The target is a DUF1127 domain-containing protein from Rhodobacterales.

Target sequence: MAYLATRHAPSLSFAERLGEMKSHLTAAIKARRVYQRTFDELNSLSDRELADLGIARSNLRNIALEAAYGRYA

Starting minibinder: SPADEEQRRLLEKLVEAFRELGLRDATRSPSGVFLVRDGDVRPILALRDRRLRILFRRSSGASVRLLVDEVRDPADVIRAFREGRAALDRRA

Structure prediction before any mutation:
């Protein structure tokens, strides 16, 4: 039985390490796509349309960051 | 914080309303801004301080804006959304 107790314990095989790396890359790509889609869609709105939503154009980056990565406290 | 918890509760009500309306890709967003897809229309909703603003836009350029001064439950959202879509359809 492999047990994740120390640096010396065999915790992850090569395939498992590749899977974790792939999962992190996939999550990062997905988050970047959410950011880009959110920003592009909102930035395509006119100043009037943004005002109708109560959104300042200067705040679009922050809104897109929150959508992609969650609220930064 | 009480304000953050209230925002989360209101966002859950928004998501519940989206489910009832059959809207795809609507997800909970901490920013309170939602980009949804409803056929050829891409509504944008912004929830802040219990107030919900909705912008309905068609690719042709026709648009409708709605304001809900205070969101109390999913029915408020559903009613506003349906009113906005009906108004947009009349502007075709």

All structures here are modeled, and every effect on binding is an estimate that no experiment has tested.

## Mutant 1

The predicted outcome of I44A and L55R is a large loss of binding. In the starting design, our first baseline, these strand residues cover a hydrophobic patch: I44 lies against target L42, L45 and L53, and L55 against target E49 and L53. The mutant cannot be placed reliably on the target. Shrinking one side chain and charging the other plausibly leaves that patch poorly covered.

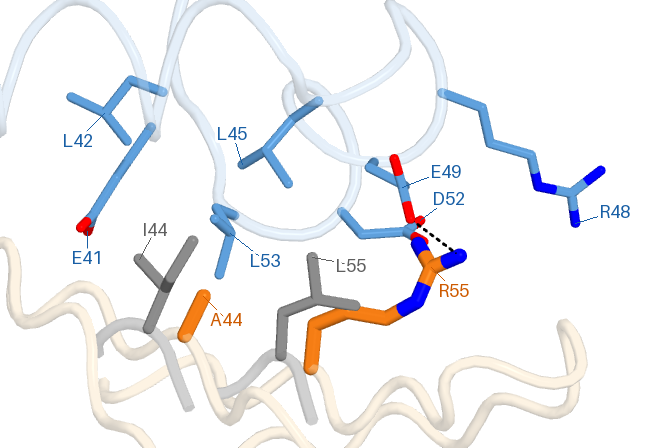
L55R and I44A near target L42, L45, E49 and L53, with old side chains gray, new ones orange and target residues blue. In every panel, a dashed line is a polar contact in that particular model; the text follows the consensus of the predictions, so the two can differ.

## Mutant 2

K13S, R28V, L35V and I44V together probably make a better binder. V28 reaches target Y72, where arginine had no steady partner, while S13 stays off the interface. V35 keeps leucine's contacts with target T38, E41 and L42, and V44 holds target L42 and L53 but gives up L45.

Elsewhere, binder T27 settles against target V34 and hydrogen-bonds to target T38, and binder D25 forms a backbone hydrogen bond with target R37. These gains may outweigh binder R57's lost salt bridge to target E49. Valine suits strands, though no single swap can take the credit. All four enter the baseline.

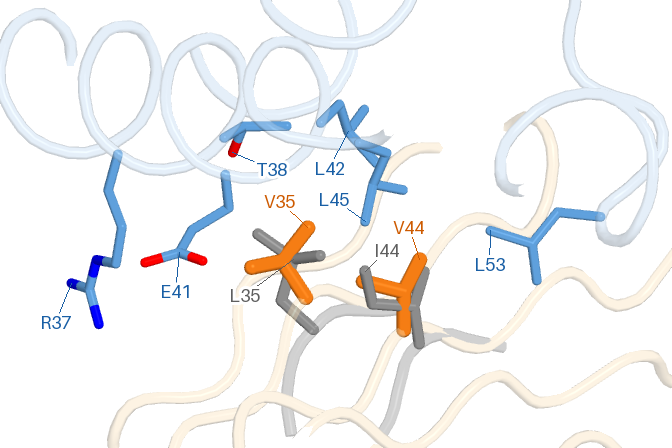
L35V and I44V beside target T38, E41, L42, L45 and L53.

## Mutant 3

Given V28M and V35Y, the mutant is expected to fall far short of the baseline. M28 loses target Y72 and only grazes target A67, while Y35 keeps target T38 and E41 but loses L42. The new contacts of binder D25 and T27 vanish too, suggesting that the larger side chains keep these strands from seating closely. The valines stay.

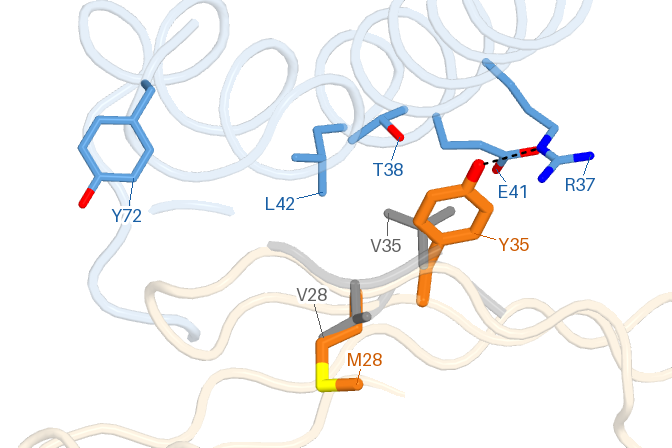
V35Y and V28M with target T38, E41, L42 and Y72.

## Mutant 4

Put simply, R37L and R53Q are predicted to make this binder stick much less tightly. Locally, little looks wrong: loop residue L37 rests on target R37, and strand residue Q53 keeps target L53 while hydrogen-bonding to the backbone of target D52. The cost may lie elsewhere, as binder D25 and T27 lose their hydrogen bonds and binder S29 leaves target A67. Neither swap is kept.

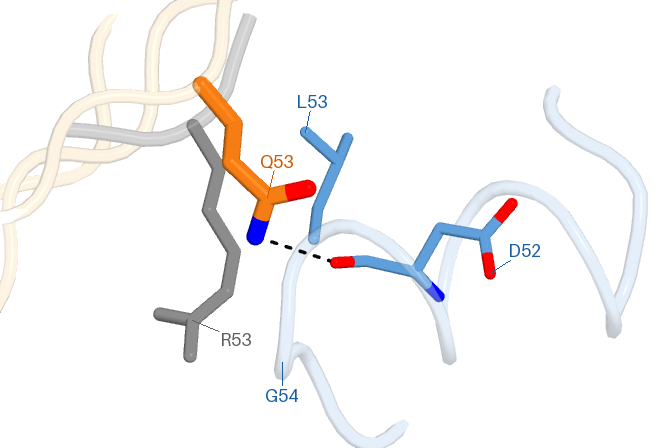
R53Q beside target D52, L53 and G54.

## Mutant 5

The mutant with S29E, R53H, L55V and R65A should bind far less avidly than the baseline. No dependable complex emerges, so we can only consider what is removed. Binder S29 fits against target I63, E66 and A67, where glutamate would put acid beside acid. Binder R53 and L55 both cover target L53, and binder R65 forms a salt bridge with target D52. Any of these changes could contribute, and all are dropped.

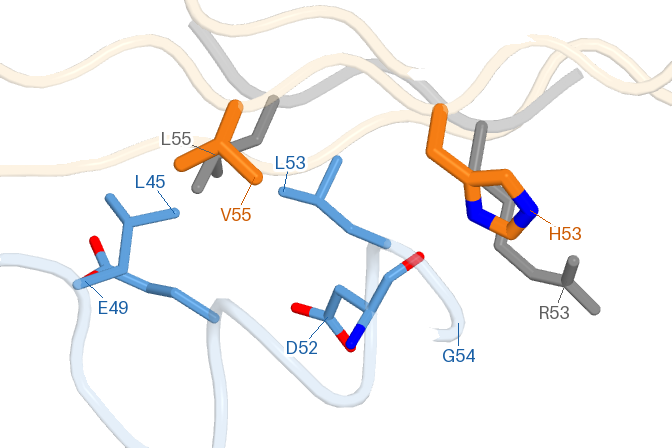
R53H and L55V near target L45, E49, D52 and L53.

## Mutant 6

The modeled outcome of S29H, P30Y, V33M and R37K is a steep loss of binding, again without a trustworthy binding arrangement. In the baseline, binder S29 and P30 lie against target E66, V33 nestles among target L42, I55 and I63, and binder R37 is marginal. Enlarging three close-fitting residues at once may crowd the interface. The baseline stands.

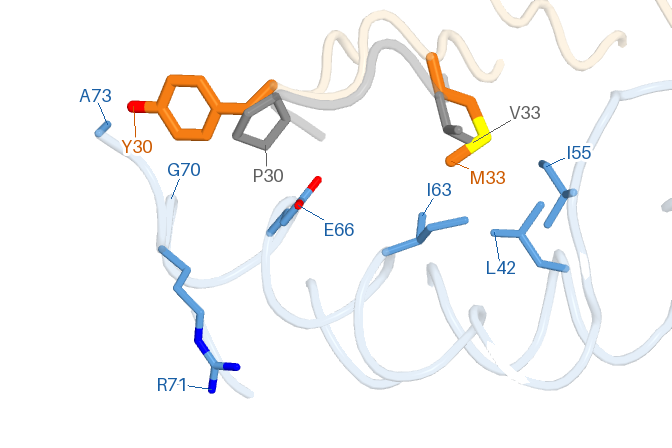
P30Y and V33M near target L42, I55, I63, E66 and G70.

## Mutant 7

S31Y with V44I probably makes a much worse binder. In the loop, Y31 trades serine's hydrogen bond to target E66 for contact with target I63. I44 regains target L45, but binder T27 loses its hydrogen bond to target T38. The extra hydrophobic contact apparently does not repay the polar losses, so both swaps are discarded.

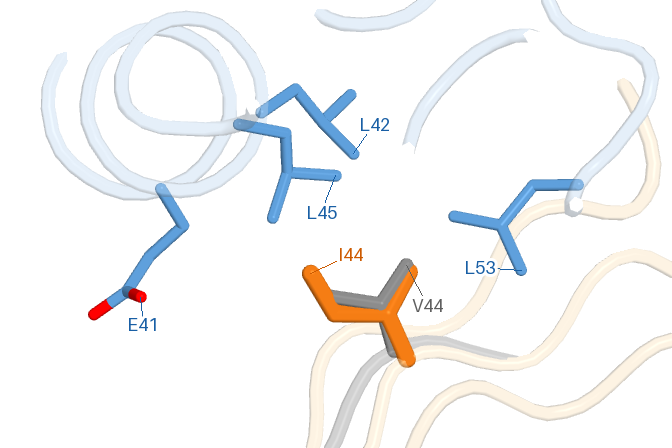
V44I among target E41, L42, L45 and L53.

## Mutant 8

Given P30I, V33D, R48L and R57Q, the mutant is expected to trail the baseline badly. Its position on the target is uncertain. V33D is a natural suspect, because burying a carboxylate among target L42, I55 and I63 would be costly. Yet the mutant also replaces P30, which meets target E66, binder R48, which skims target G54, and R57, which hydrogen-bonds to target S44 and lies along L45. None is adopted.

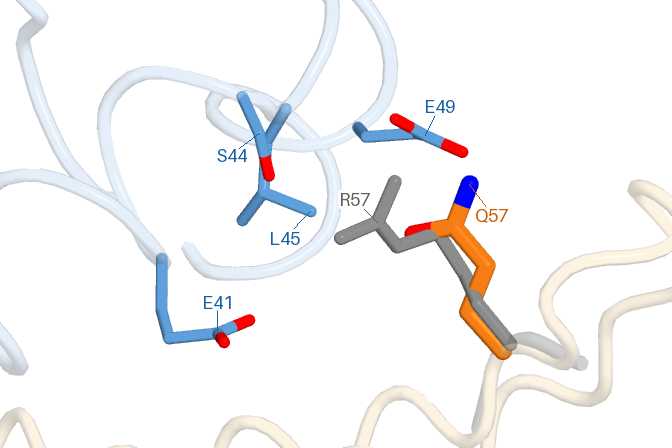
R57Q near target E41, S44, L45 and E49, with the mutant laid onto the baseline's pose.

## Mutant 9

In short, S29Q, P30S, V44I and R53L are predicted to weaken the binder's grip severely. The swaps disturb two regions together: binder S29 and P30 beside target E66, and binder V44 and R53 over target L53. With no convincing complex to inspect, the contacts cannot tell us which matters more. The baseline is unchanged.

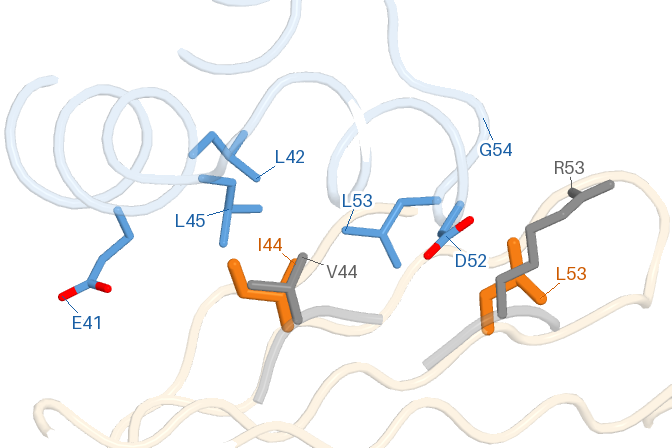
V44I and R53L near target L42, L45, D52 and L53.

## Mutant 10

The mutant carrying E12L, R53H, I54R and L55F should bind much less avidly than the baseline. On the first helix, L12 gains contact with target Y72. Binder H53 keeps target L53 and hydrogen-bonds to the backbone of target D52, while binder position 54 remains peripheral. F55 retains target L45 and E49 but loses L53, hinting that a flat ring fits here less well than a branched aliphatic chain. The set is rejected.

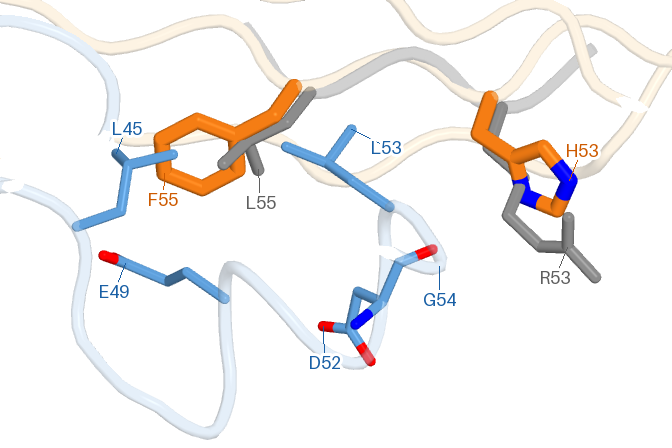
L55F and R53H beside target L45, E49, D52 and L53.

## Mutant 11

The computed outcome of V28A, P30R, V35L and L67E is a loss of binding. A28 no longer reaches target Y72, although R30 now does and also makes a backbone hydrogen bond with target E66. L35 touches the same residues as valine, and E67 has no steady partner. Binder R57 recovers its salt bridge to target E49, but T27 again loses its bond to target T38. The losses at binder positions 27 and 28 may tip the balance, and the baseline holds.

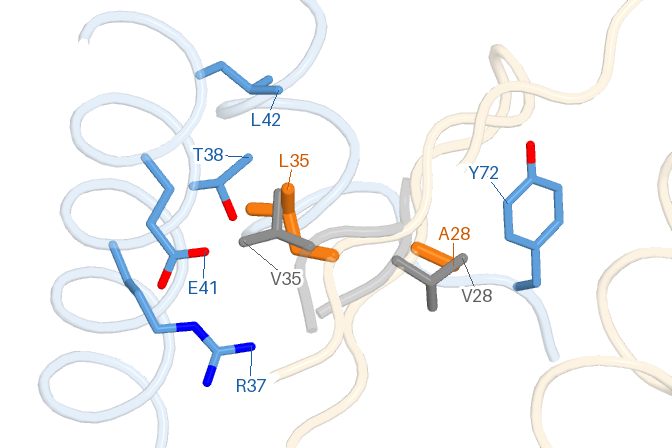
V35L and V28A with target T38, E41, L42 and Y72.

## Mutant 12

P30F plus V35E probably gives a far poorer binder, and no reliable complex is found. Binder V35 sits on target T38, E41 and L42, so glutamate would bring negative charge against both an acid and a hydrophobic side chain. A bulky ring replacing P30 beside target E66 could also interfere. Both are left behind.

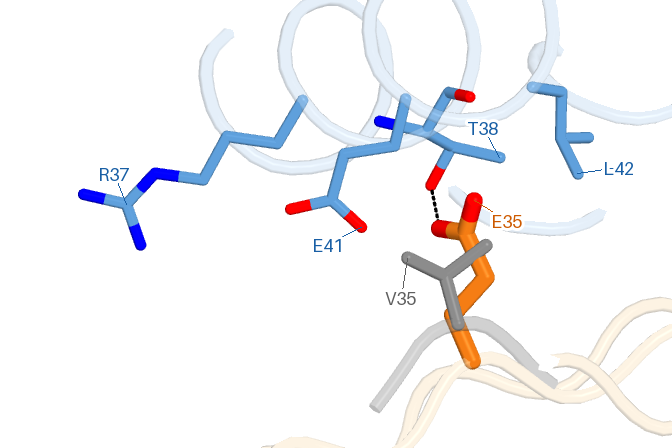
V35E near target R37, T38, E41 and L42.

## Mutant 13

Given E16A and S60D, the mutant is expected to surpass the baseline. Neither position steadily touches the target before or after, and the one new encounter puts binder R65 near the like-charged target R48. The contacts therefore do not explain the gain. Alanine favors helices such as the one holding position 16, and aspartate often suits loops like that at 60, so an effect on the binder's own fold is possible. Both swaps join the baseline.

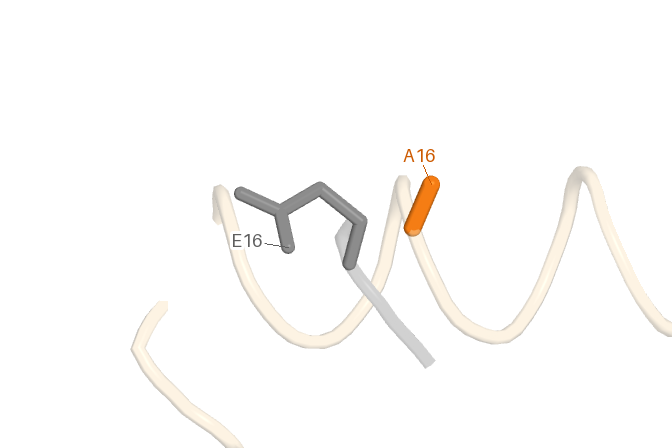
E16A on the binder, with no target residue close enough to draw.

## Mutant 14

Put simply, R8Y, L11A, E12M and A26D are predicted to loosen binding greatly. Y8 keeps contact with target R71 without arginine's charge repulsion, and loop residue D26 gains a salt bridge to target R37. However, A11 and M12 both lose target Y72, and binder T27 loses its hydrogen bond to target T38. Better charge pairing seems unable to make up for uncovering the tyrosine. We keep the baseline.

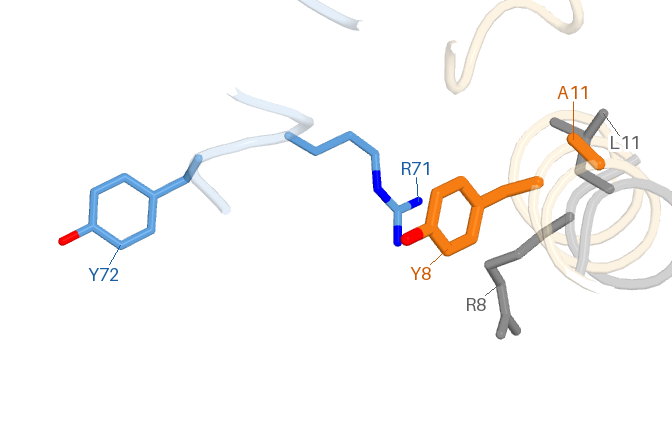
R8Y and L11A beside target R71 and Y72.

## Mutant 15

The V44Y and R57L mutant should bind far less avidly than the baseline. Y44 spreads over target E41, L42, L45 and L53 and hydrogen-bonds to E41. L57 meets only target E49, giving up arginine's salt bridge to target E41, hydrogen bond to S44 and contact with L45. The whole binder shifts, and its L11 and E12 leave target Y72. A side chain can evidently gain contacts locally while the wider interface suffers. Neither swap survives.

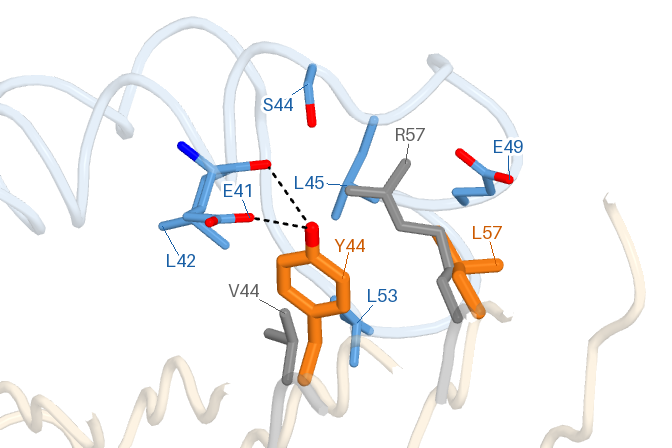
V44Y and R57L among target E41, L42, S44, L45, E49 and L53.

## Mutant 16

The predicted outcome of A17R, R24E, P30N and L67R is a gain in binding. Where proline rests on target E66 and Y72, N30 lies against target E66, G70 and R71, makes a backbone hydrogen bond with E66 and bonds to the backbone of R71. Its small amide seems well suited to the exposed backbone past the end of the target's helix.

Binder S29 trades target A67 for I63, binder R67 just brushes target D52, and R17 and E24 have no steady partners. P30N is the most visible change, but it is not tested alone. All four pass into the baseline.

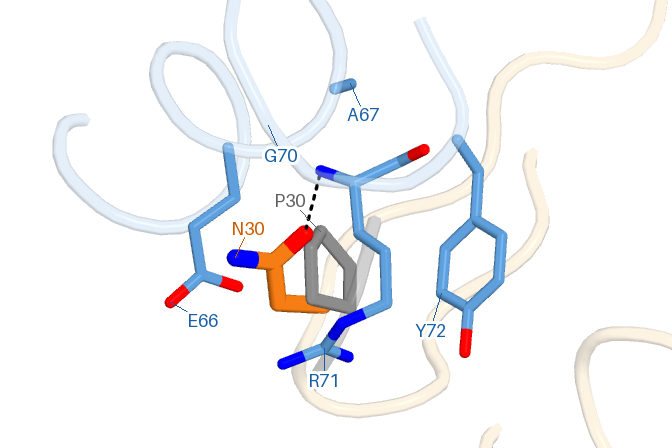
P30N beside target E66, G70, R71 and Y72.

## Mutant 17

R8E, A26E, N30K and R57M probably make a worse binder. Binder E8 turns repulsion from target R71 into a salt bridge, binder E12 adds another, and E26 remains marginal. But K30 loses asparagine's hydrogen bonds and keeps only target E66, while M57 keeps target L45 without arginine's bonds to E41 and S44. Binder V15 also leaves target Y72, and V35 leaves target T38. These losses appear to outweigh the new salt bridges, so the baseline remains.

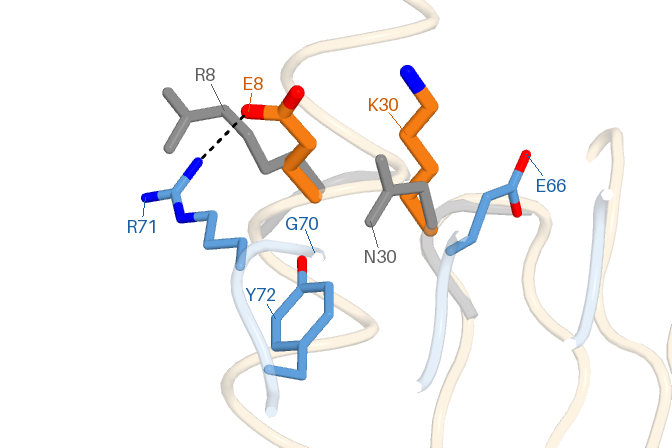
N30K and R8E near target E66, G70, R71 and Y72.

## Mutant 18

Given R8H, E12K, R53Y and L55I, the mutant is expected to roughly equal the baseline. H8 contacts target R71 and Y72 and hydrogen-bonds to the latter, which K12 also touches. Binder Y53 keeps target L53 and adds a hydrogen bond to target D52, and binder I55 preserves leucine's contacts. Binder V44 reaches target L45, but S29 and S31 lose interactions with target E66, and R65 no longer lies against target D52. Gains and losses seem to cancel, and the swaps are not carried forward.

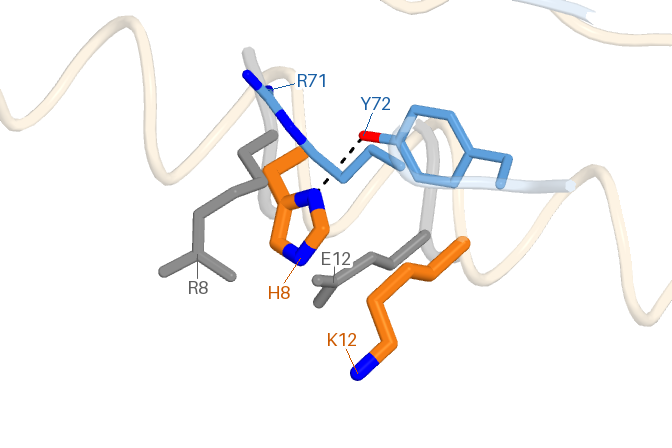
R8H and E12K beside target R71 and Y72.

## Mutant 19

In plain terms, R8E, V15A, A26V and R57W are predicted to make this binder stick much less tightly. E8 again pairs with target R71, and binder D25 gains contact with target R37. However, A15 loses target Y72, V26 finds no steady partner, and W57 only grazes target E49, abandoning E41, S44 and L45. Tryptophan's bulk seems a poor substitute for arginine's reach and polar tip. The baseline stays.

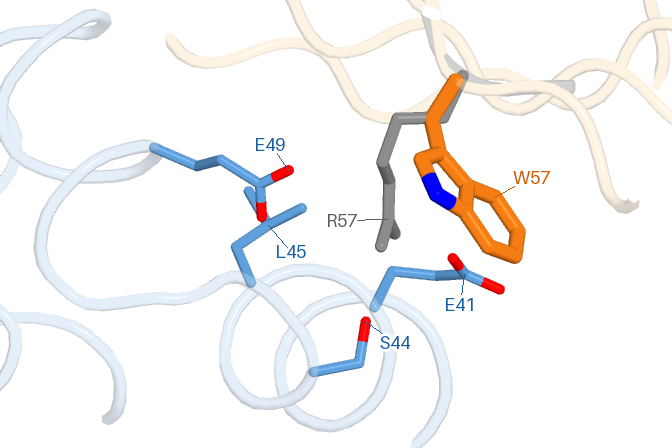
R57W near target E41, S44, L45 and E49.

## What this target wants

The best design overall is mutant 16, which carries K13S, E16A, A17R, R24E, R28V, P30N, L35V, I44V, S60D and L67R. It is predicted to bind far better than the starting design, with a confidently modeled interface.

Final sequence: SPADEEQRRLLESLVARFRELGLEDATVSNSGVFVVRDGDVRPVLALRDRRLRILFRRSDGASVRLRVDEVRDPADVIRAFREGRAALDRRA

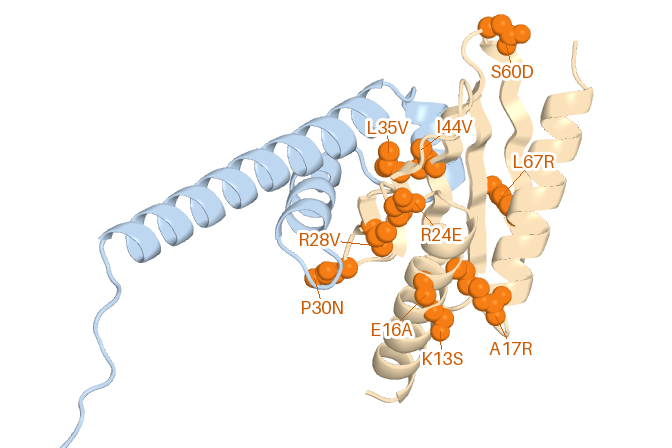
The whole final complex, with the target pale blue, the binder pale orange and side chains that differ from the start as orange spheres.

Because swaps always come in groups, preferences at single positions are inferences. The predictions favor compact aliphatic side chains on the binder's strands: V33, V35, V44, A46 and leucine or isoleucine at 55, covering the patch around target L42, I55, I63 and L53. Binder position 53 also covers target L53, with arginine or possibly tyrosine. Target Y72 is a second anchor, best enclosed by binder L11, V15 and V28, with help from position 12.

Around these anchors, the predictions favor specific polar partners. Binder D25 and T27 hydrogen-bond to target R37 and T38, and the small residues S29, N30 and S31 fit beside target E66. Binder R42 and R57 pair with target E41, and binder R65 with target D52.

The predictions argue against charge at binder positions 33, 35 and 55, aromatic rings at 35, 44 and 55, shrinking the residues around target Y72, and replacing R57. Above all, avoid buying a new salt bridge or local contact at the price of T27's hydrogen bond or the cover on target Y72.